# Side-chain replacements in a minibinder against ribosome-binding factor A

The target is ribosome-binding factor A from Alphaproteobacteria.

Target sequence: MSTLDLFIPSKAPSHRQAKVAENIKNILATICAHGDFPPAEDENQKTLRLTESISITKVDISPDLQHVTAYFMTLGGKNLEFAEQFLNALQSYFRYKMAKKLTMKYTPEIYFSIDKGYDAQDRINSILNIV

Starting binder sequence: SIRRRARELIEEIKASGDEEAYDYALFLFNEINAEEDDDDDDDEGNPRLRRTFRIIRSFFLYRLRRRLQ

Predicted structure:
Amino acid sequence: MSTLDLFIPSKAPSHRQAKVAENIKNILATICAHGDFPPAEDENQKTLRLTESISITKVDISPDLQHVTAYFMTLGGKNLEFAEQFLNALQSYFRYKMAKKLTMKYTPEIYFSIDKGYDAQDRINSILNIV
Amino acid sequence: SIRRRARELIEEIKASGDEEAYDYALFLFNEINAEEDDDDDDDEGNPRLRRTFRIIRSFFLYRLRRRLQ
């Protein structure tokens, strides 16, 4: 029957996944909007500091709610690779801030990734060039 | 041992009255203890515990410097 042919792929988020992802996005966006990050440390114990403004553009969460990918962009698109390094080096701080606001039993691991697909010009062009 | 030094540092943070630094230190320390690994090497051979100790110390120093200014 056609209902089986409309089977939804397993990657579609559940209502609970979508709600949690939205909550996490709001928490991370608030932290980033404040912009007063503590210092981070790389693998060689070098202190890292970030001055770029960070926007959280999208958050994806795994079905078991244990793994988060937070997509971001910097203001002006500058220093993206360093910002990615800094944010991932500060993962423990973001997890701590999330743990204080989430009601989940375990706080998910967070990975920050540059939003390479975000381009307002390309998005507008894609809409206008349909057909 | 690094684990003993971490407990001593957390007690110093508690005594300082900085509740945010204490809460963060407990969060990090409890996570590494919850893995229940009986690591045989409590010296330089536990890189996760060493990193956790450095994070706790770095954040406490960052908080101290901001409070003194």

All structures and effects on binding described here are computed predictions, not laboratory measurements.

## Round 1: Tyr24Leu/Phe59His

With Tyr24Leu/Phe59His in the binder, predicted affinity is much lower than for the starting design, which remains the parent. Tyr24, on helix 2, lies against target Ser92, Tyr93 and Tyr96 and hydrogen-bonds to the Tyr93 backbone. Phe59, on helix 3, contacts target Pro38 and Tyr93. The variant cannot be placed reliably on the target, suggesting that at least one of these rings anchors the complex.

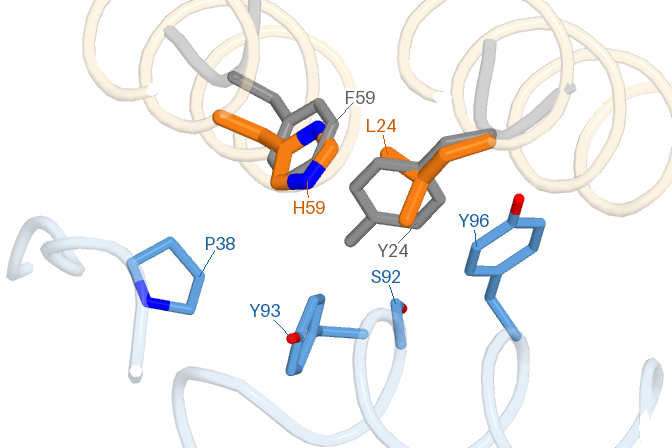
Tyr24Leu/Phe59His, with old side chains in gray, new ones in orange, and target Pro38, Ser92, Tyr93 and Tyr96 in blue. Dashes in these pictures mark polar contacts in a single prediction; the discussion ignores those that don't recur across predictions.

## Round 2: Ser58Ile

Ser58Ile, on helix 3, gives higher predicted affinity, and the variant becomes the parent. Serine only grazes target Pro39, whereas isoleucine rests against both Pro39 and Glu41. The larger, branched side chain probably helps by covering the nonpolar proline ring and the aliphatic part of the glutamate.

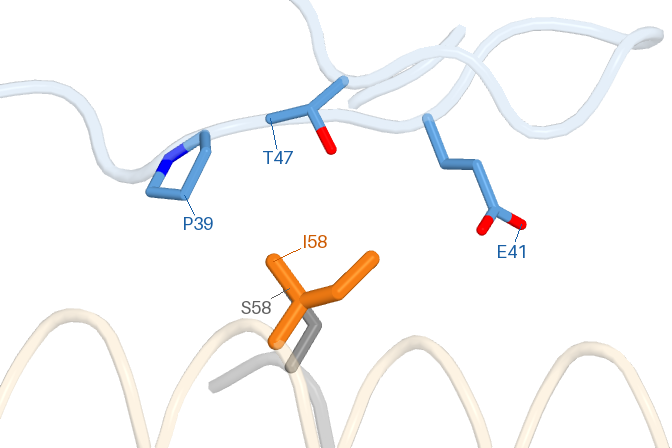
Ser58Ile beside target Pro39, Glu41 and Thr47.

## Round 3: Asp23Glu/Glu31Lys

Predicted affinity is much lower with Asp23Glu/Glu31Lys, and both helix 2 replacements are discarded. Glu23 keeps the contact with target Tyr96, adding a hydrogen bond to it and a salt bridge to target Lys100. Glu31 pairs with target Arg95, but Lys31 puts a positive charge beside that arginine. Repulsion plausibly outweighs the gains, including a new bridge from Lys31 to target Glu109, although neither replacement is tested alone.

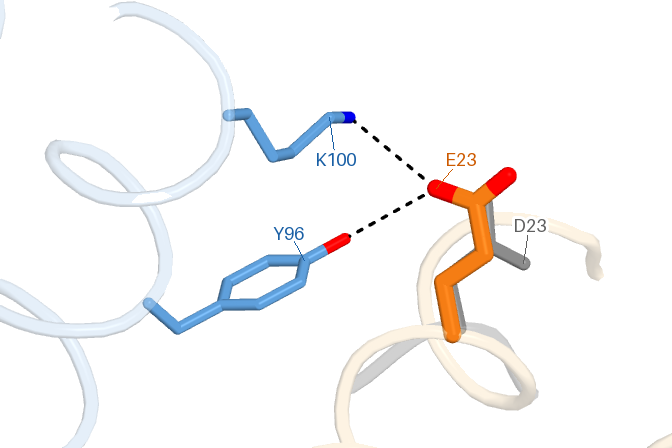
Asp23Glu with target Tyr96 and Lys100.

## Round 4: Asp39Gly

Asp39Gly leaves predicted affinity about the same, and the parent is retained. This binder loop position has no persistent target contact with either residue, which may explain why losing a charge and adding flexibility matter little.

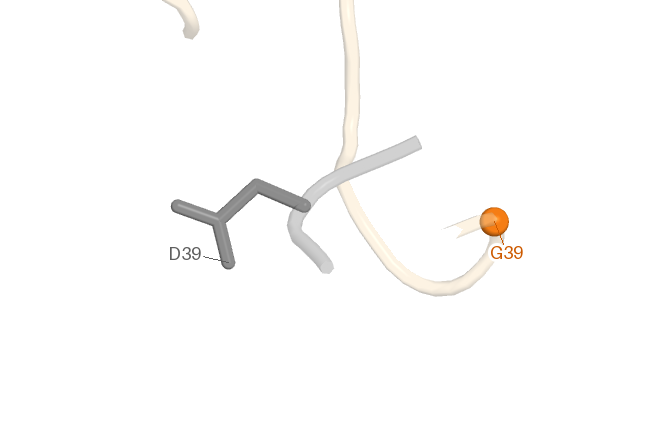
Asp39Gly, with the old binder superimposed on the new pose and no target residue near enough to draw.

## Round 5: Phe60Tyr

Predicted affinity is essentially unchanged by Phe60Tyr, which is not kept. Neither ring engages the target steadily from this helix 3 position, so the added hydroxyl has no evident partner there.

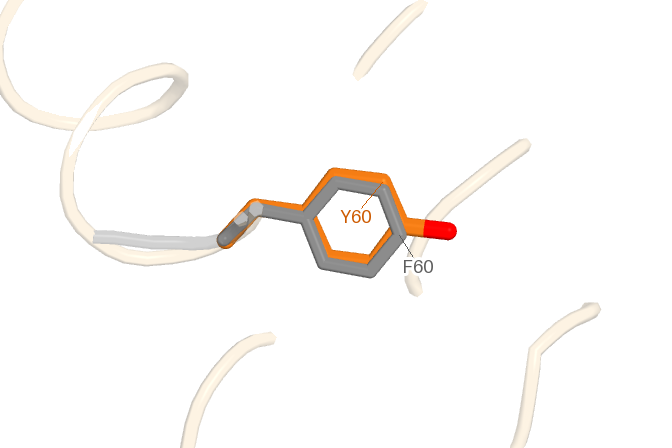
Phe60Tyr, with no target residue close enough to show.

## Round 6: Ile13Ala/Tyr62Trp

The Ile13Ala/Tyr62Trp variant has higher predicted affinity, and both replacements pass into the parent. On helix 3, Tyr62 contacts target Pro38 and Pro39 and hydrogen-bonds to Asp36. Trp62 gives up that bond but extends its packing to target Phe37; a broad indole is well suited to such a nonpolar loop. Binder position 13, on helix 1, has no lasting target contact before or after. Tryptophan is therefore the likelier contributor, though its effect is not isolated.

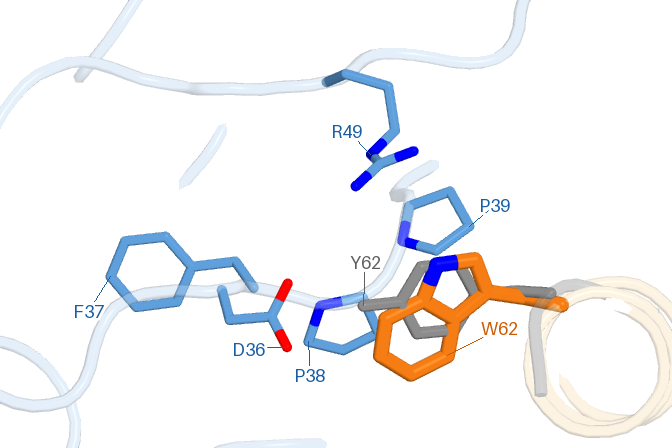
Tyr62Trp with target Asp36, Phe37, Pro38, Pro39 and Arg49.

## Round 7: Arg66Lys

Arg66Lys makes no appreciable difference to predicted affinity, so arginine stays. From the end of helix 3, either residue forms a salt bridge with target Asp36, suggesting that the two cations are interchangeable here. Binder Trp62 also gains contact with Asp36, without apparent benefit.

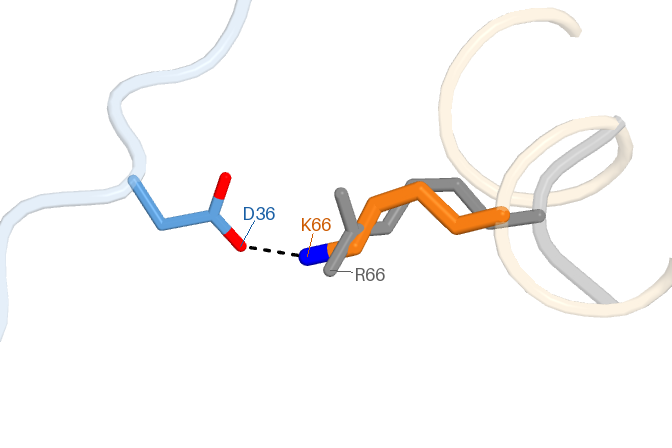
Arg66Lys beside target Asp36.

## Round 8: Tyr24Asn/Ile58Thr

For Tyr24Asn/Ile58Thr, predicted affinity is far lower, and the parent stands. No dependable binding pose emerges. Asparagine lacks the ring that spans target Ser92, Tyr93 and Tyr96, and threonine offers less nonpolar surface to target Pro39 and Glu41. As in round 1, the pose is lost when binder Tyr24 is replaced, but a second change again prevents firm attribution.

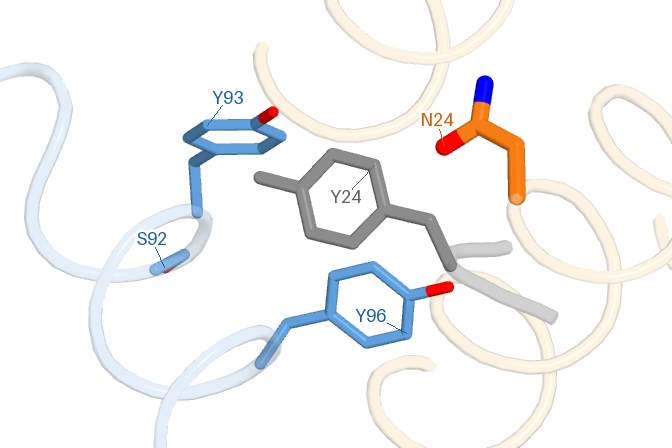
Tyr24Asn, with the variant superimposed on the earlier design's pose beside target Ser92, Tyr93 and Tyr96.

## Round 9: Leu64Arg

With Leu64Arg, predicted affinity stays near that of the parent, which keeps its leucine. Neither side chain maintains a target contact from this helix 3 site, which probably explains why a charge is tolerated.

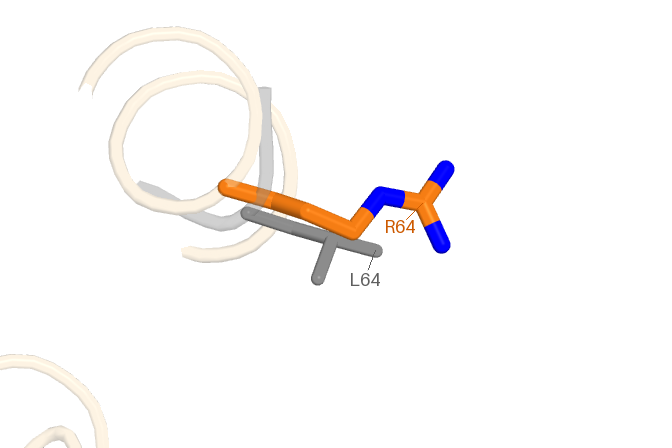
Leu64Arg, with no target residue within drawing range.

## Round 10: Phe60Tyr

Phe60Tyr, now in the parent carrying Ala13 and Trp62, again yields similar predicted affinity and is set aside. Binder position 60 still forms no stable contact with the target.

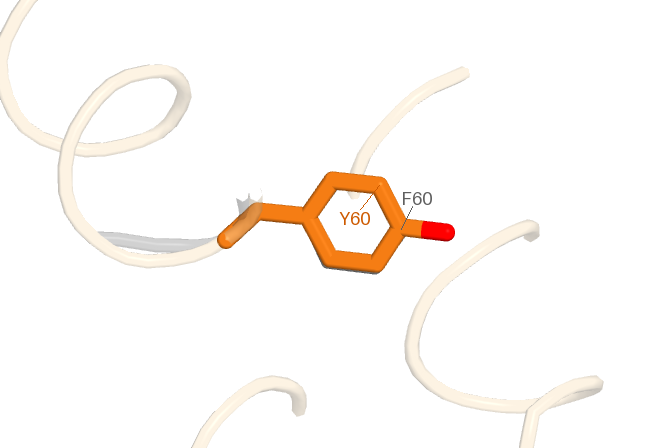
Phe60Tyr, again without a target residue near enough to draw.

## Round 11: Glu36Leu

Predicted affinity holds roughly level with Glu36Leu, and the parent is unchanged. Neither residue at this binder loop position contacts the target consistently. Elsewhere, binder Arg51 gains a salt bridge to target Glu41, but this brings no evident advantage.

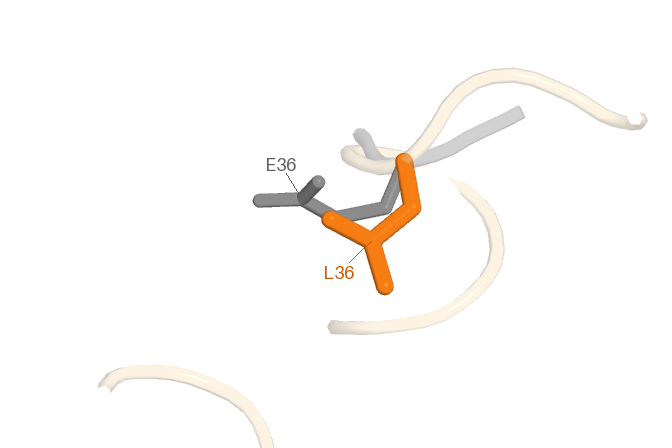
Glu36Leu, with no target residue close enough to appear.

## Round 12: Glu20Asn

Glu20Asn results in lower predicted affinity and is dropped. On helix 2, Glu20 lies against target Tyr96 and forms a salt bridge with Lys97. The shorter, neutral asparagine loses the bridge and only brushes Tyr96, so both charge and reach may matter.

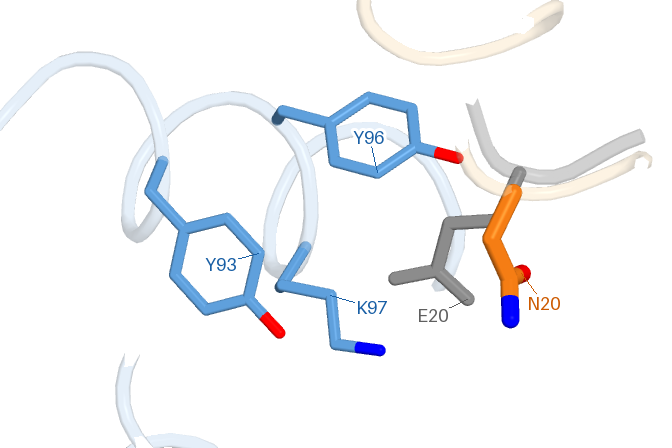
Glu20Asn with target Tyr93, Tyr96 and Lys97.

## Round 13: Arg54Glu/Trp62Tyr

Predicted affinity is lower for Arg54Glu/Trp62Tyr, and neither helix 3 replacement is retained. Arg54 contacts target Glu41 and Gln45 and forms a salt bridge with the former. Glu54 still touches Glu41 but now sets two negative charges together. The return to Tyr62 also loses contact with target Phe37. Either change, or both, could account for the decline.

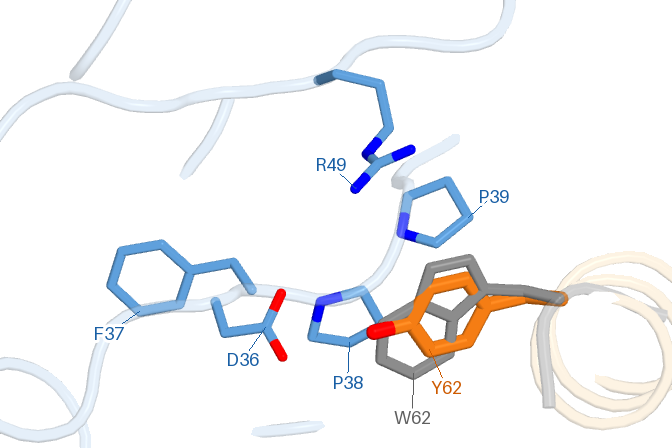
Trp62Tyr with target Asp36, Phe37, Pro38, Pro39 and Arg49.

## Round 14: Ile55Gln/Arg66Lys

Ile55Gln/Arg66Lys is comparable to the parent in predicted affinity and is not adopted. On helix 3, Ile55 has no regular target partner, and Gln55 scarcely reaches target Ser92. Lys66 preserves the bridge to target Asp36, which binder Trp62 again contacts.

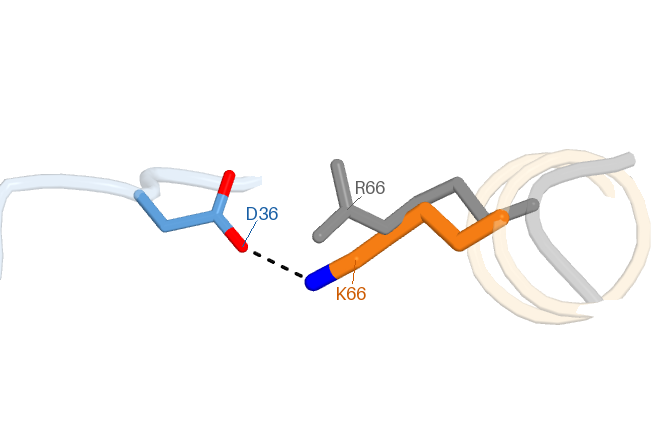
Arg66Lys next to target Asp36.

## Round 15: Glu11Arg/Arg66Lys

Little changes in predicted affinity with Glu11Arg/Arg66Lys, so the parent persists. The charge reversal on helix 1 involves no sustained target contact. Binder Lys66 and Trp62 meet target Asp36 just as in round 7.

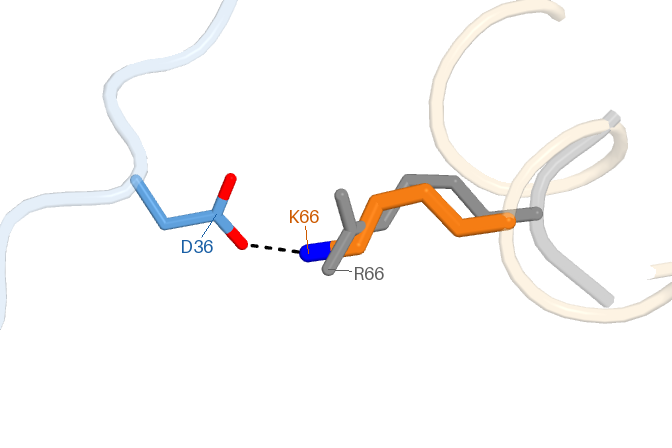
Arg66Lys shown with target Asp36.

## Round 16: Glu20Lys/Arg51Met

Much lower predicted affinity follows Glu20Lys/Arg51Met, and the pair is rejected. Lys20 cannot form the bridge to target Lys97 and only skims Tyr96. On helix 3, Met51 loses the hydrogen bond that arginine makes to the backbone of target Ala89. The binder shifts position, its Arg54 losing packing against target Glu41 while its Asp23 gains a bridge to target Lys100. Round 12 suggests that losing Glu20 contributes, but the share due to Met51 is unknown.

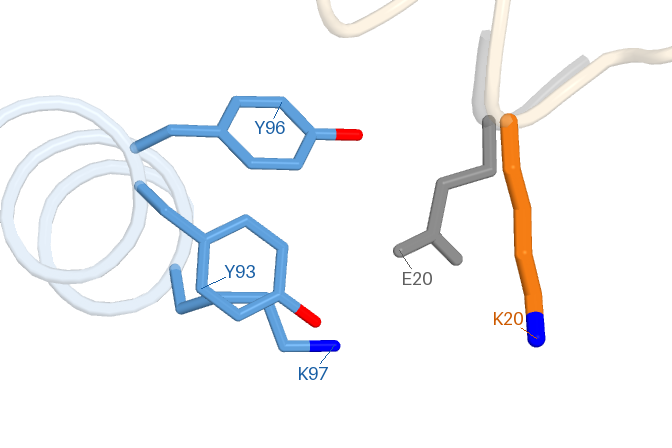
Glu20Lys with target Tyr93, Tyr96 and Lys97.

## Round 17: Asp23Asn/Arg66Phe

With Asp23Asn/Arg66Phe, predicted affinity is far lower, and the parent is kept. Asn23 still lies against target Tyr96, while Phe66 touches target Asp36 without the former salt bridge. A new bridge from binder Arg51 to target Glu41 and contact from binder Trp62 to Asp36 do not compensate. Covering that carboxylate with rings while removing its counter-charge may be costly, though the loss of charge at binder position 23 could also matter.

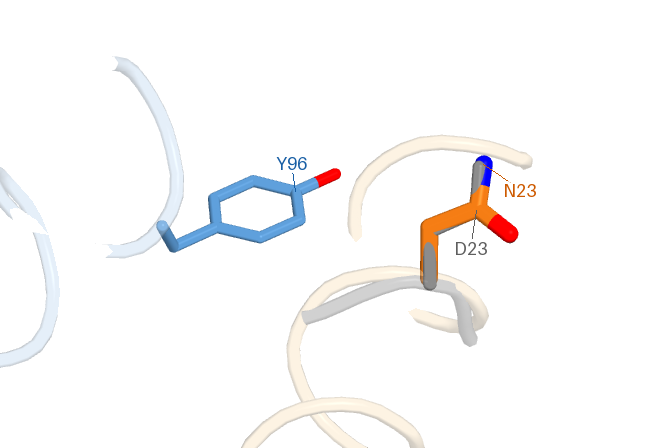
Asp23Asn beside target Tyr96.

## Round 18: Leu28Pro

Leu28Pro gives much lower predicted affinity and is not carried forward. A marginal contact with target Ser92 disappears, and binder Ile55 settles against that serine. These small changes do not explain the result. Proline lacks the backbone amide hydrogen needed within a helix and probably distorts helix 2, which carries several contacting residues.

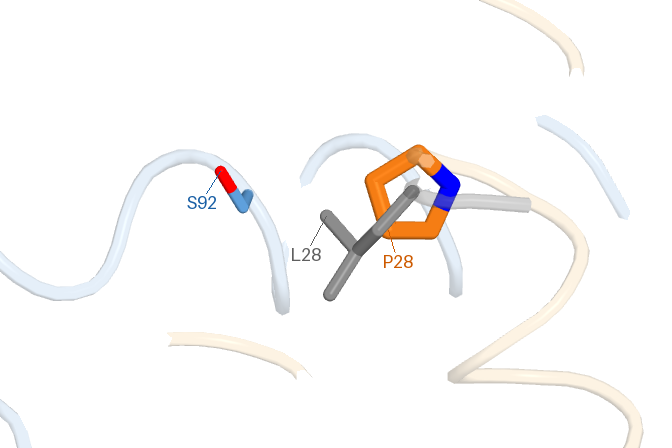
Leu28Pro near target Ser92.

## Final design: Ile13Ala/Ser58Ile/Tyr62Trp

The best design overall is the parent established in round 6. Its predicted affinity is much higher than that of the starting binder, and its interface is modelled with confidence.

Final binder sequence: SIRRRARELIEEAKASGDEEAYDYALFLFNEINAEEDDDDDDDEGNPRLRRTFRIIRIFFLWRLRRRLQ

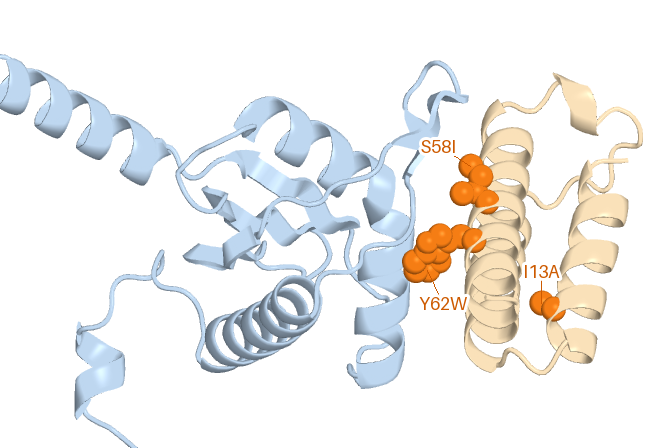
The final complex, with the target in pale blue, the binder in pale orange and the Ile13Ala/Ser58Ile/Tyr62Trp side chains as orange spheres.

## What the predictions favor for this target

The predictions favor a nonpolar core supplied by two binder helices. On helix 2, aromatic Tyr24 and Phe27 cover the target's helical surface from Ser92 to Ala99. On helix 3, Ile58, Phe59 and Trp62 cover the target loop from Phe37 to Pro39. Isoleucine at position 58 is the only individually demonstrated gain. Support for Tyr24, Phe59 and Trp62 comes from paired replacements, and for Phe27 from contacts alone.

Around this core, the predictions favor complementary charges: acids at binder positions 20 and 31 facing target Lys97 and Arg95, arginine at 54 facing target Glu41, and arginine or lysine at 66 facing target Asp36. Binder Asp23 and Arg51 add contacts with target Tyr96 and Ala89, respectively.

Changes to avoid, on this computed evidence, are shrinking the core side chains, neutralizing or reversing the paired charges, and placing proline within helix 2. The replacements tried at binder positions 11, 36, 39, 55, 60 and 64, which have little or no target contact, offer no predicted gain.